Shaping a minibinder against a carrier domain

The starting design is a 94-residue minibinder with four helices, set against a carrier domain-containing protein from Alphaproteobacteria. Every structure here is modelled, and every verdict on binding is a prediction from the modelled interface, not a measurement.

Target sequence: MTDASESQLFSFLREQVAQRTKTSADQIRMDMSLSDLGLQSIDAVLVCGEVEDRFEVEVDPAEIFQHDTLGDFARSIADRMAA

Starting design: NKIVEFIQLFSPSHFKENLKEKLDKAVDKYEEILEEVEDDEELREELKENYEEFEEAANELIKNPDDKKLERKARRALRRLKRVLRRILKRQLQ

Predicted starting complex, target first:
Amino acid sequence: MTDASESQLFSFLREQVAQRTKTSADQIRMDMSLSDLGLQSIDAVLVCGEVEDRFEVEVDPAEIFQHDTLGDFARSIADRMAA
Amino acid sequence: NKIVEFIQLFSPSHFKENLKEKLDKAVDKYEEILEEVEDDEELREELKENYEEFEEAANELIKNPDDKKLERKARRALRRLKRVLRRILKRQLQ
Repeated sequence: MTDASESQLFSFLREQVAQRTKTSADQIRMDMSLSDLGLQSIDAVLVCGEVEDRFEVEVDPAEIFQHDTLGDFARSIADRMAA
Repeated sequence: NKIVEFIQLFSPSHFKENLKEKLDKAVDKYEEILEEVEDDEELREELKENYEEFEEAANELIKNPDDKKLERKARRALRRLKRVLRRILKRQLQ
């Protein structure tokens, strides 16, 4: 996996989360917990779906809540892209 | 929310598990979603086409569950259907 691909994923994910939480992408840090972000199941469906479409990976909506931080979730997605 | 319930029913990680049962449960959710877009004929037709394509591909996979081509076909049909469902969901949230 290249740094460019991972950077694109993290940037895109921050944008999607910001849209759902009605905040700025600049305020979305990868060390934030999902409870800090206030994401609900509806938000998870939308965010995971957009990631799935953009990066052609399969993402279970429930998966985002199984990680301690947004960064942990993003890294799990990045690992699928490298395989 | 019926769209969220539909999408959660077909988890990619457990896609083939109890697929027949999942399809049986999905029919009622699909029909309710169709009623929610009753006044948008183009969106209704798009939803119907994608649902029927997914249902057909899933039924073929049920008959031949080890066929990787059928599994890819069903997963792609599901992804297209989910795209339509997410578009409907976004309208509901406006």

The binder uses helix 1, the loop after it and helix 4. Its V4, I7, L89 and L93 cover a hydrophobic patch formed by the target's I42, V45 and L46. In the loop, S11 hydrogen-bonds to target D60, while P12 rests on target E58 and D60. Along helix 4, R75, K82, R83, R86 and K90 form salt bridges with the target's acidic E58, E52, D53 and E50. Swaps always name binder positions.

The first candidate combines I3V in helix 1 with E45R in helix 3, and predicted affinity is essentially unchanged. Neither position has a steady target contact before or after, so the starting design stays.

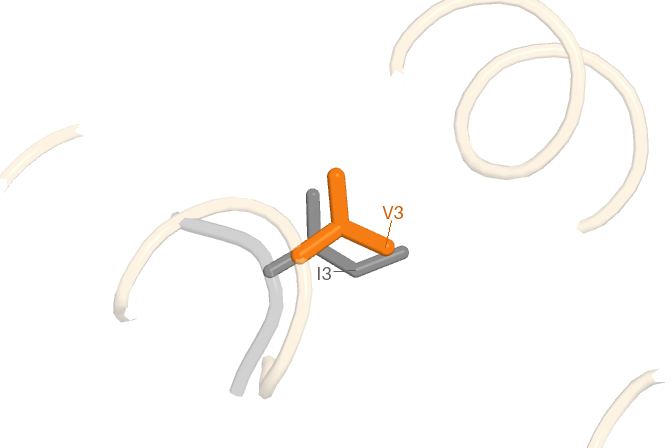
The I3V swap, with the old side chain gray and the new one orange; target residues, blue in these close-ups, are too distant to appear here. In every panel, a dashed line is a polar contact in that particular model; the text follows the consensus of the predictions, so the two can differ.

Making R75Y, R79Y and L93M in helix 4 is predicted to weaken binding. Y79 gains a hydrogen bond to target D53, and M93 reaches target L46 as well as I42. Y75 still lies against target E58 but, being neutral, cannot keep the salt bridge, a loss that may outweigh those gains.

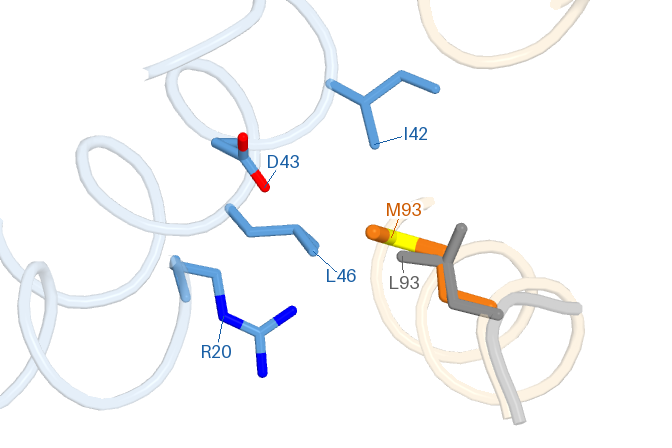
The L93M swap beside target R20, I42, D43 and L46.

With Q8K and R86M, the candidate comes out about level in the prediction. In helix 1, Q8 only grazed target S41, whereas K8 hydrogen-bonds to it and leans on target P61. M86 keeps the arginine's packing against target L46 and G49 but gives up its salt bridge to D53. Gain and loss may cancel, and neither swap is kept.

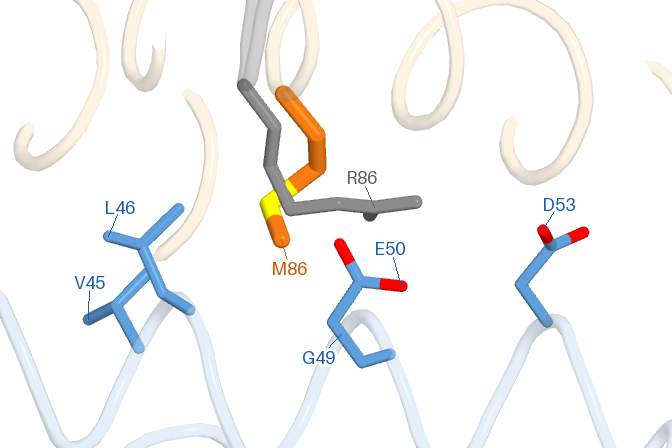
The R86M swap with target V45, L46, G49, E50 and D53.

The pair Q8F and R79M is expected to enhance affinity. The phenylalanine ring fills space among target S41, V45, P61 and A62, where glutamine made almost no contact. M79 settles against target E52, which R79 only brushed, and binder R86 adds a salt bridge to that glutamate. Burying a ring on a largely nonpolar surface is a plausible source of the gain, though the two swaps are not separated. This becomes the best design so far.

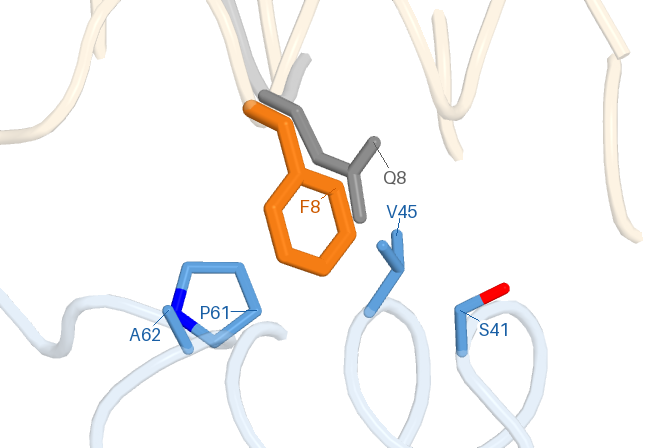
The Q8F swap among target S41, V45, P61 and A62.

When V4M, R75H and R86K are added, predicted affinity falls sharply. M4 touches target S41 along with I42 and V45, but binder F8 loses S41. H75 has a hydrogen bond to target E58 in place of a salt bridge. K86 leaves target V45 and pairs with E50 and D53 instead of E52 and D53. Weaker charge pairing and disturbed packing may both contribute.

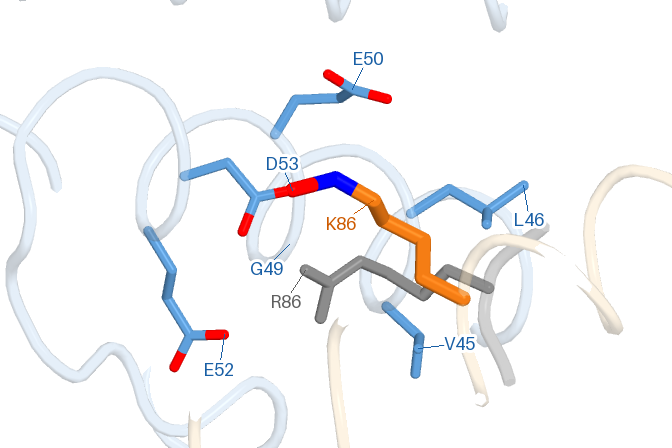
The R86K swap near target V45, G49, E50, E52 and D53.

A candidate carrying I7L and R75K is inferior by the score. L7 meets target V45 as isoleucine did, and K75 retains the salt bridge to target E58. Only the contact between binder R86 and target V45 disappears, so the contacts explain little of this decline.

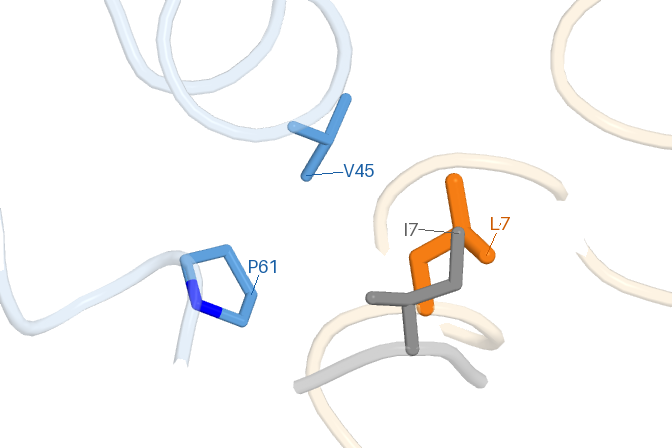
The I7L swap next to target V45 and P61.

Together, P12L, R75I and L89H are expected to reduce affinity greatly. No reliable bound arrangement emerges, so the new contacts are unknown. Chemically, the swaps remove a rigid loop proline, the charge that paired with target E58, and a leucine lying on target L46. Any of these could matter.

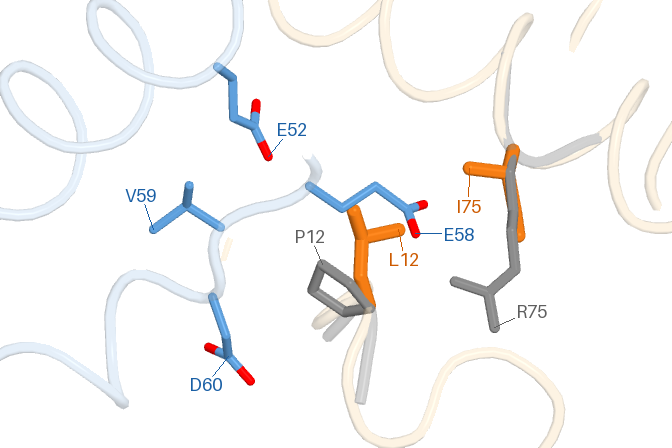
The P12L and R75I swaps laid onto the earlier design's pose, with target E52, E58, V59 and D60.

The next candidate, I7Y with S13K, comes out behind in the prediction. Y7 reaches target P61 in addition to V45, but neighboring F8 loses V45, and binder R86 trades target E52 for E50. In the loop, K13 lacks even serine's faint contact with target D60. A second ring in helix 1 may crowd the first.

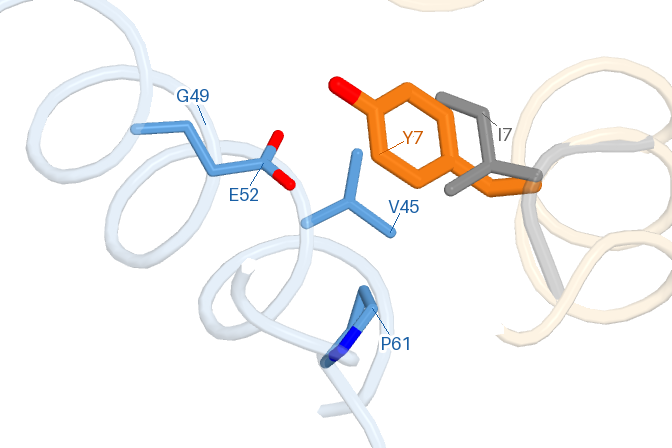
The I7Y swap facing target V45, G49, E52 and P61.

Swapping I7V and F8Y leaves predicted affinity about where it was. V7 touches target V45 and P61, and Y8 covers the same four target residues as phenylalanine, suggesting that either ring suits this site. The best design so far keeps I7 and F8.

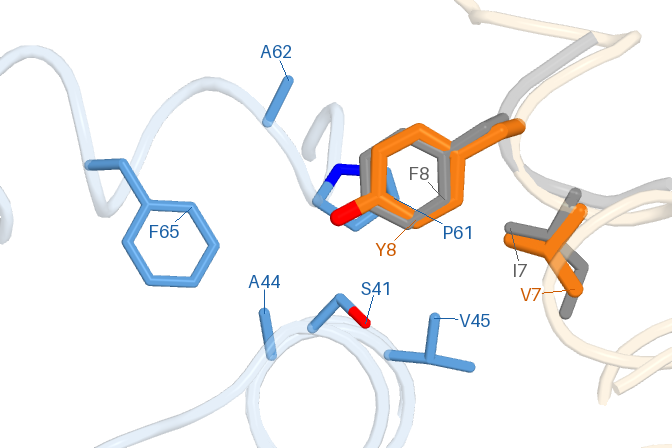
The F8Y and I7V swaps with target S41, A44, V45, P61, A62 and F65.

The combination of P12Y, D24E and K90R is predicted to strengthen binding. Like proline, Y12 contacts target E58, but it also reaches target R80 and makes a backbone hydrogen bond to target D60, while binder S11 loses its bond to D60. Proline has no backbone NH to donate, so replacing it may help the loop engage this aspartate. R90 keeps the salt bridge to target E50 without lysine's packing on L46, and position 24, in helix 2, stays clear of the target. All three swaps are carried forward.

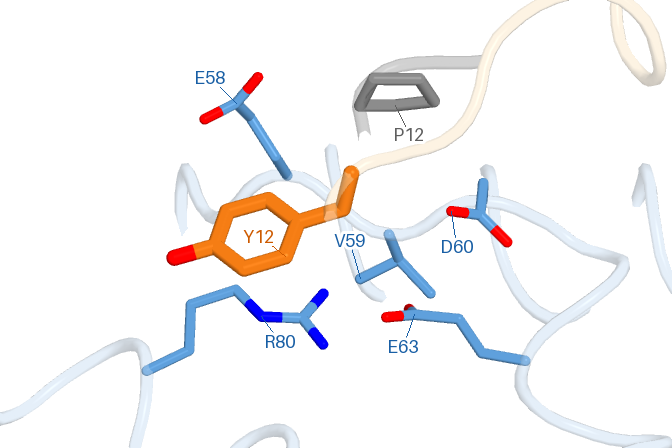
The P12Y swap with target E58, V59, D60, E63 and R80.

With S11G and L93E, predicted affinity rises. E93 preserves leucine's contact with target I42 and adds a salt bridge to target R20, a positive charge at the edge of the hydrophobic patch. G11, like serine, only skims target D60. Next to it, however, Y12 leaves target R80 to lie against E52 and V59 and hydrogen-bond to E52, while binder K82 loses its bonds to those two residues. Glycine's flexibility may permit this shift, and either swap could account for the gain. This is now the best design so far.

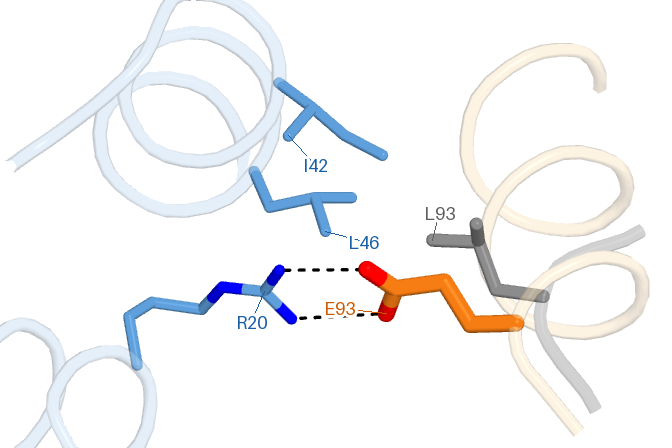
The L93E swap beside target R20, I42 and L46.

The candidate with I7V, H14G and E17D falls far behind in the prediction. V7 keeps isoleucine's contacts with target V45 and P61, and loop positions 14 and 17 have no steady contacts in either form. Yet Y12 lets go of target E52 and V59 and returns to R80. Since I7V was tolerated alongside F8Y, the loop swaps may be unsettling the tyrosine indirectly.

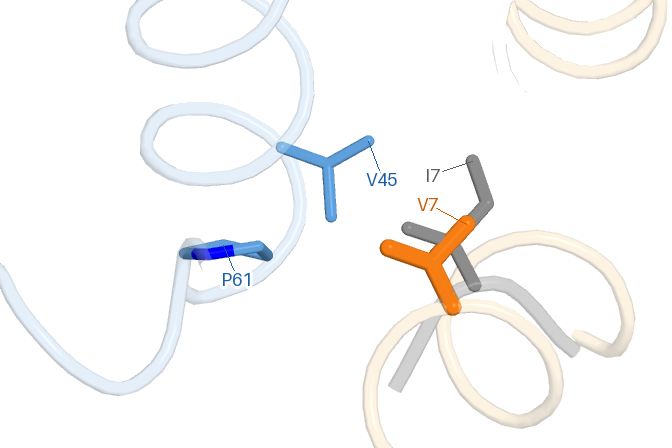
The I7V swap against target V45 and P61.

Introducing F8A, L89D and E93K is predicted to weaken binding severely. A8 retains only a trace of contact with target P61 where the ring had filled the site. D89 puts a charge where leucine covered target I42 and L46, and that packing all but vanishes. K93 replaces the salt bridge to target R20 with a nearby like charge. Each swap looks unfavorable, but their shares are unknown.

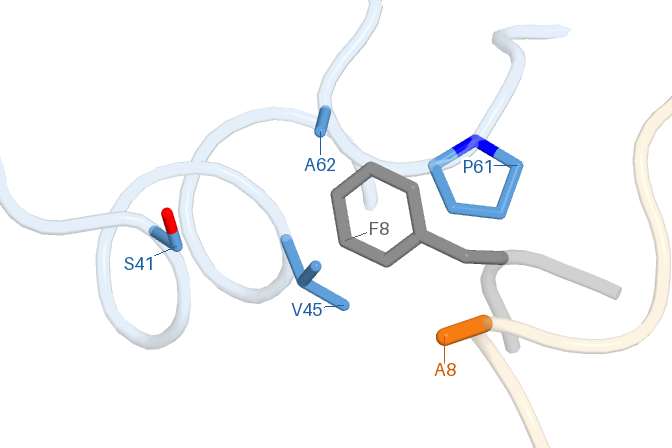
The F8A swap with target S41, V45, P61 and A62.

R44H and E56D, both in helix 3, give a candidate that is roughly equal by the score. Neither position holds a target contact with its old or new side chain, and the swaps are left out.

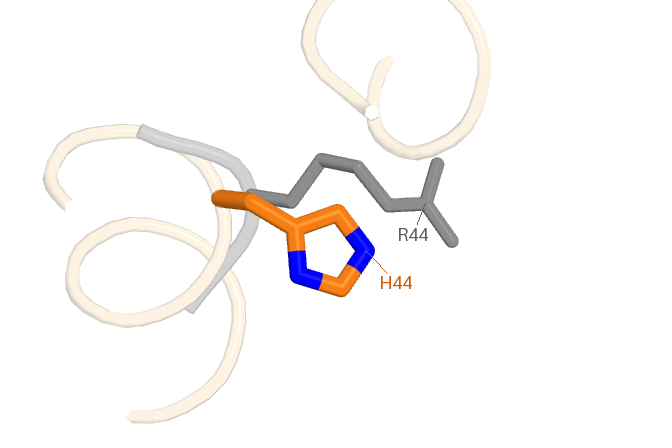
The R44H swap, with no target residue close enough to be drawn.

For Y12S with K82F, predicted affinity falls a long way. S12 merely brushes target A62 and Q66, giving up tyrosine's contacts with E52, E58, V59 and D60. Binder S13 also loses its backbone bond to D60. F82 finds target P61, where lysine had only a faint contact with D60, but that apparently cannot make up for the detached loop.

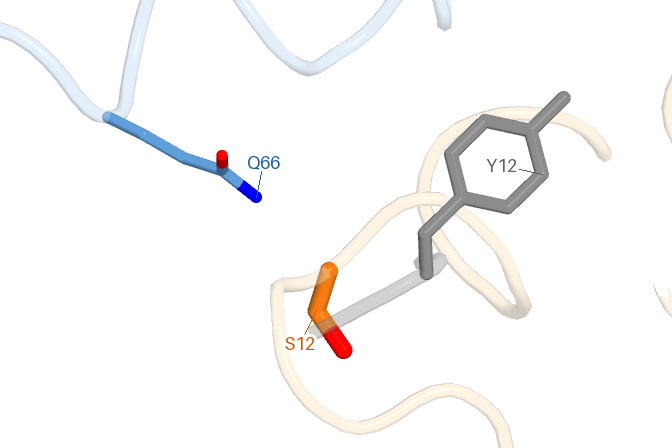
The Y12S swap near target Q66, with the old binder laid onto the new pose.

Pairing Y12M with R86G is expected to reduce affinity substantially. M12 makes backbone hydrogen bonds to target D60 and E63 but no longer touches E52, E58 or V59. G86 has no side chain to lie along target V45, L46 and G49 or pair with D53. Binder R75 loses its salt bridge to target E58 too, so the cost is probably spread across the interface.

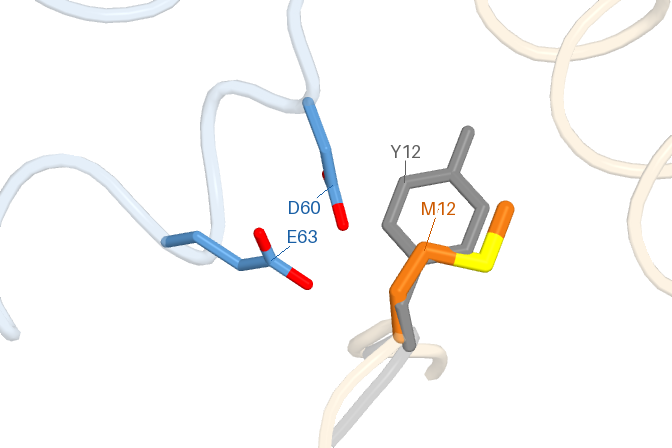
The Y12M swap with target D60 and E63, the old binder laid onto the new pose.

E35K in helix 2 and D67S in a loop make little difference to predicted affinity. Both positions remain out of steady contact with the target. Binder K82 regains a salt bridge to target E52 without evident benefit, and the best design so far stands.

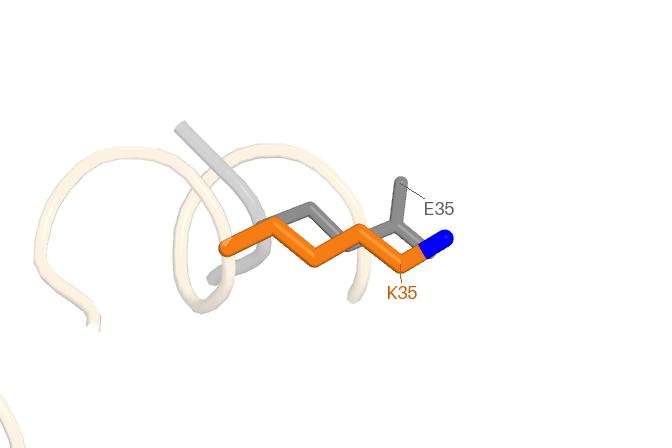
The E35K swap, with no target residue near enough to appear.

Restoring three starting residues through Y12P, R90K and E93L gives a candidate that is inferior by the score. P12 rests on target E58, V59 and D60 but lacks tyrosine's hydrogen bonds to E52 and D60. L93 keeps target I42 and loses the salt bridge to R20. K90 makes the same contacts as arginine, with target L46 and E50, which points toward positions 12 and 93 as the likelier causes.

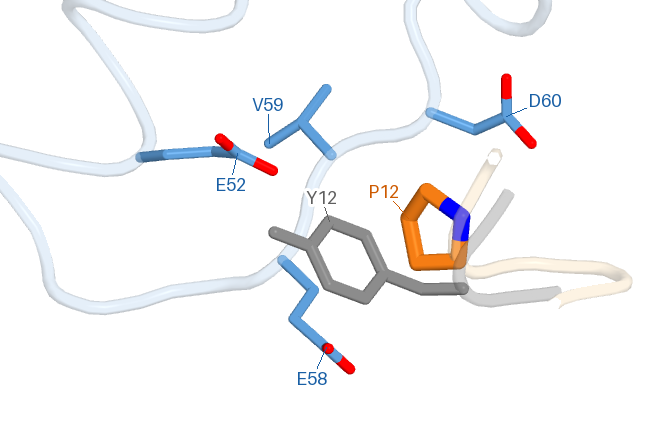
The Y12P swap with target E52, E58, V59 and D60.

The swaps Y12K and R86G come out far behind in the prediction. Neither new residue holds any steady target contact, although lysine might seem suited to this acidic surface. Binder R75, M79 and E93 also lose their links to target E58, E52 and R20, suggesting that the wider interface loosens without the tyrosine and arginine.

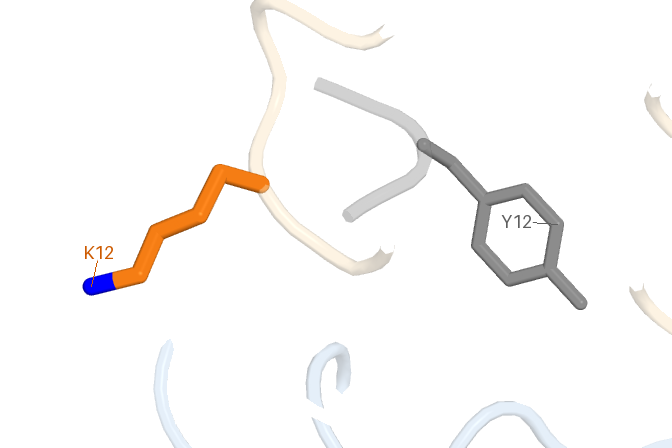
The Y12K swap, with the old binder laid onto the new pose and no target residue close enough to be drawn.

The best design overall carries Q8F, S11G, P12Y, D24E, R79M, K90R and L93E. Its interface is modelled with confidence, and its predicted binding is far stronger than that of the starting design.

Final design: NKIVEFIFLFGYSHFKENLKEKLEKAVDKYEEILEEVEDDEELREELKENYEEFEEAANELIKNPDDKKLERKARRALMRLKRVLRRILRRQEQ

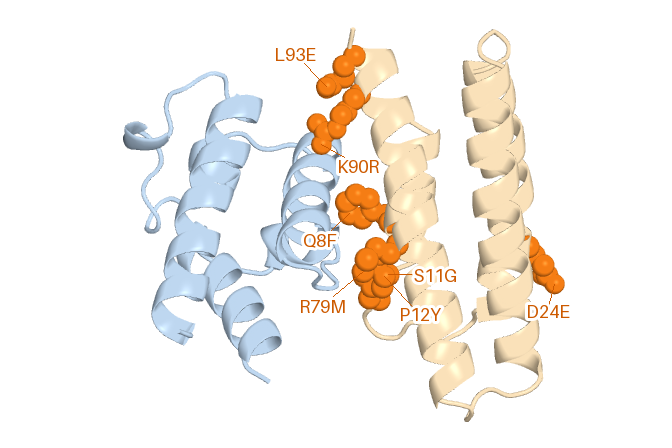
The whole final complex, with the target pale blue, the binder pale orange and side chains that differ from the start as orange spheres.

The predictions favor a binder that covers this target's hydrophobic patch and matches the charges around it, though no swap was tried alone. Nonpolar side chains at binder positions 4, 7 and 89 suit target I42, V45 and L46, and position 8 is best served by a phenylalanine or tyrosine ring among target S41, V45, P61 and A62. In the loop, the favored residue is Y12, following G11, with its side chain on target E52 and its backbone bonded to D60. Along helix 4, arginines at 75, 83, 86 and 90 meet target E58, D53 and E50, M79 lies against target E52, and E93 pairs with target R20.

The predictions argue against shrinking the ring at 8, replacing Y12, disturbing the loop just beyond it, giving up R75 or cutting R86 to glycine. They also disfavor polar or charged residues at 89 and a positive charge at 93, while candidates that change only helical or loop positions far from the interface offer no predicted gain.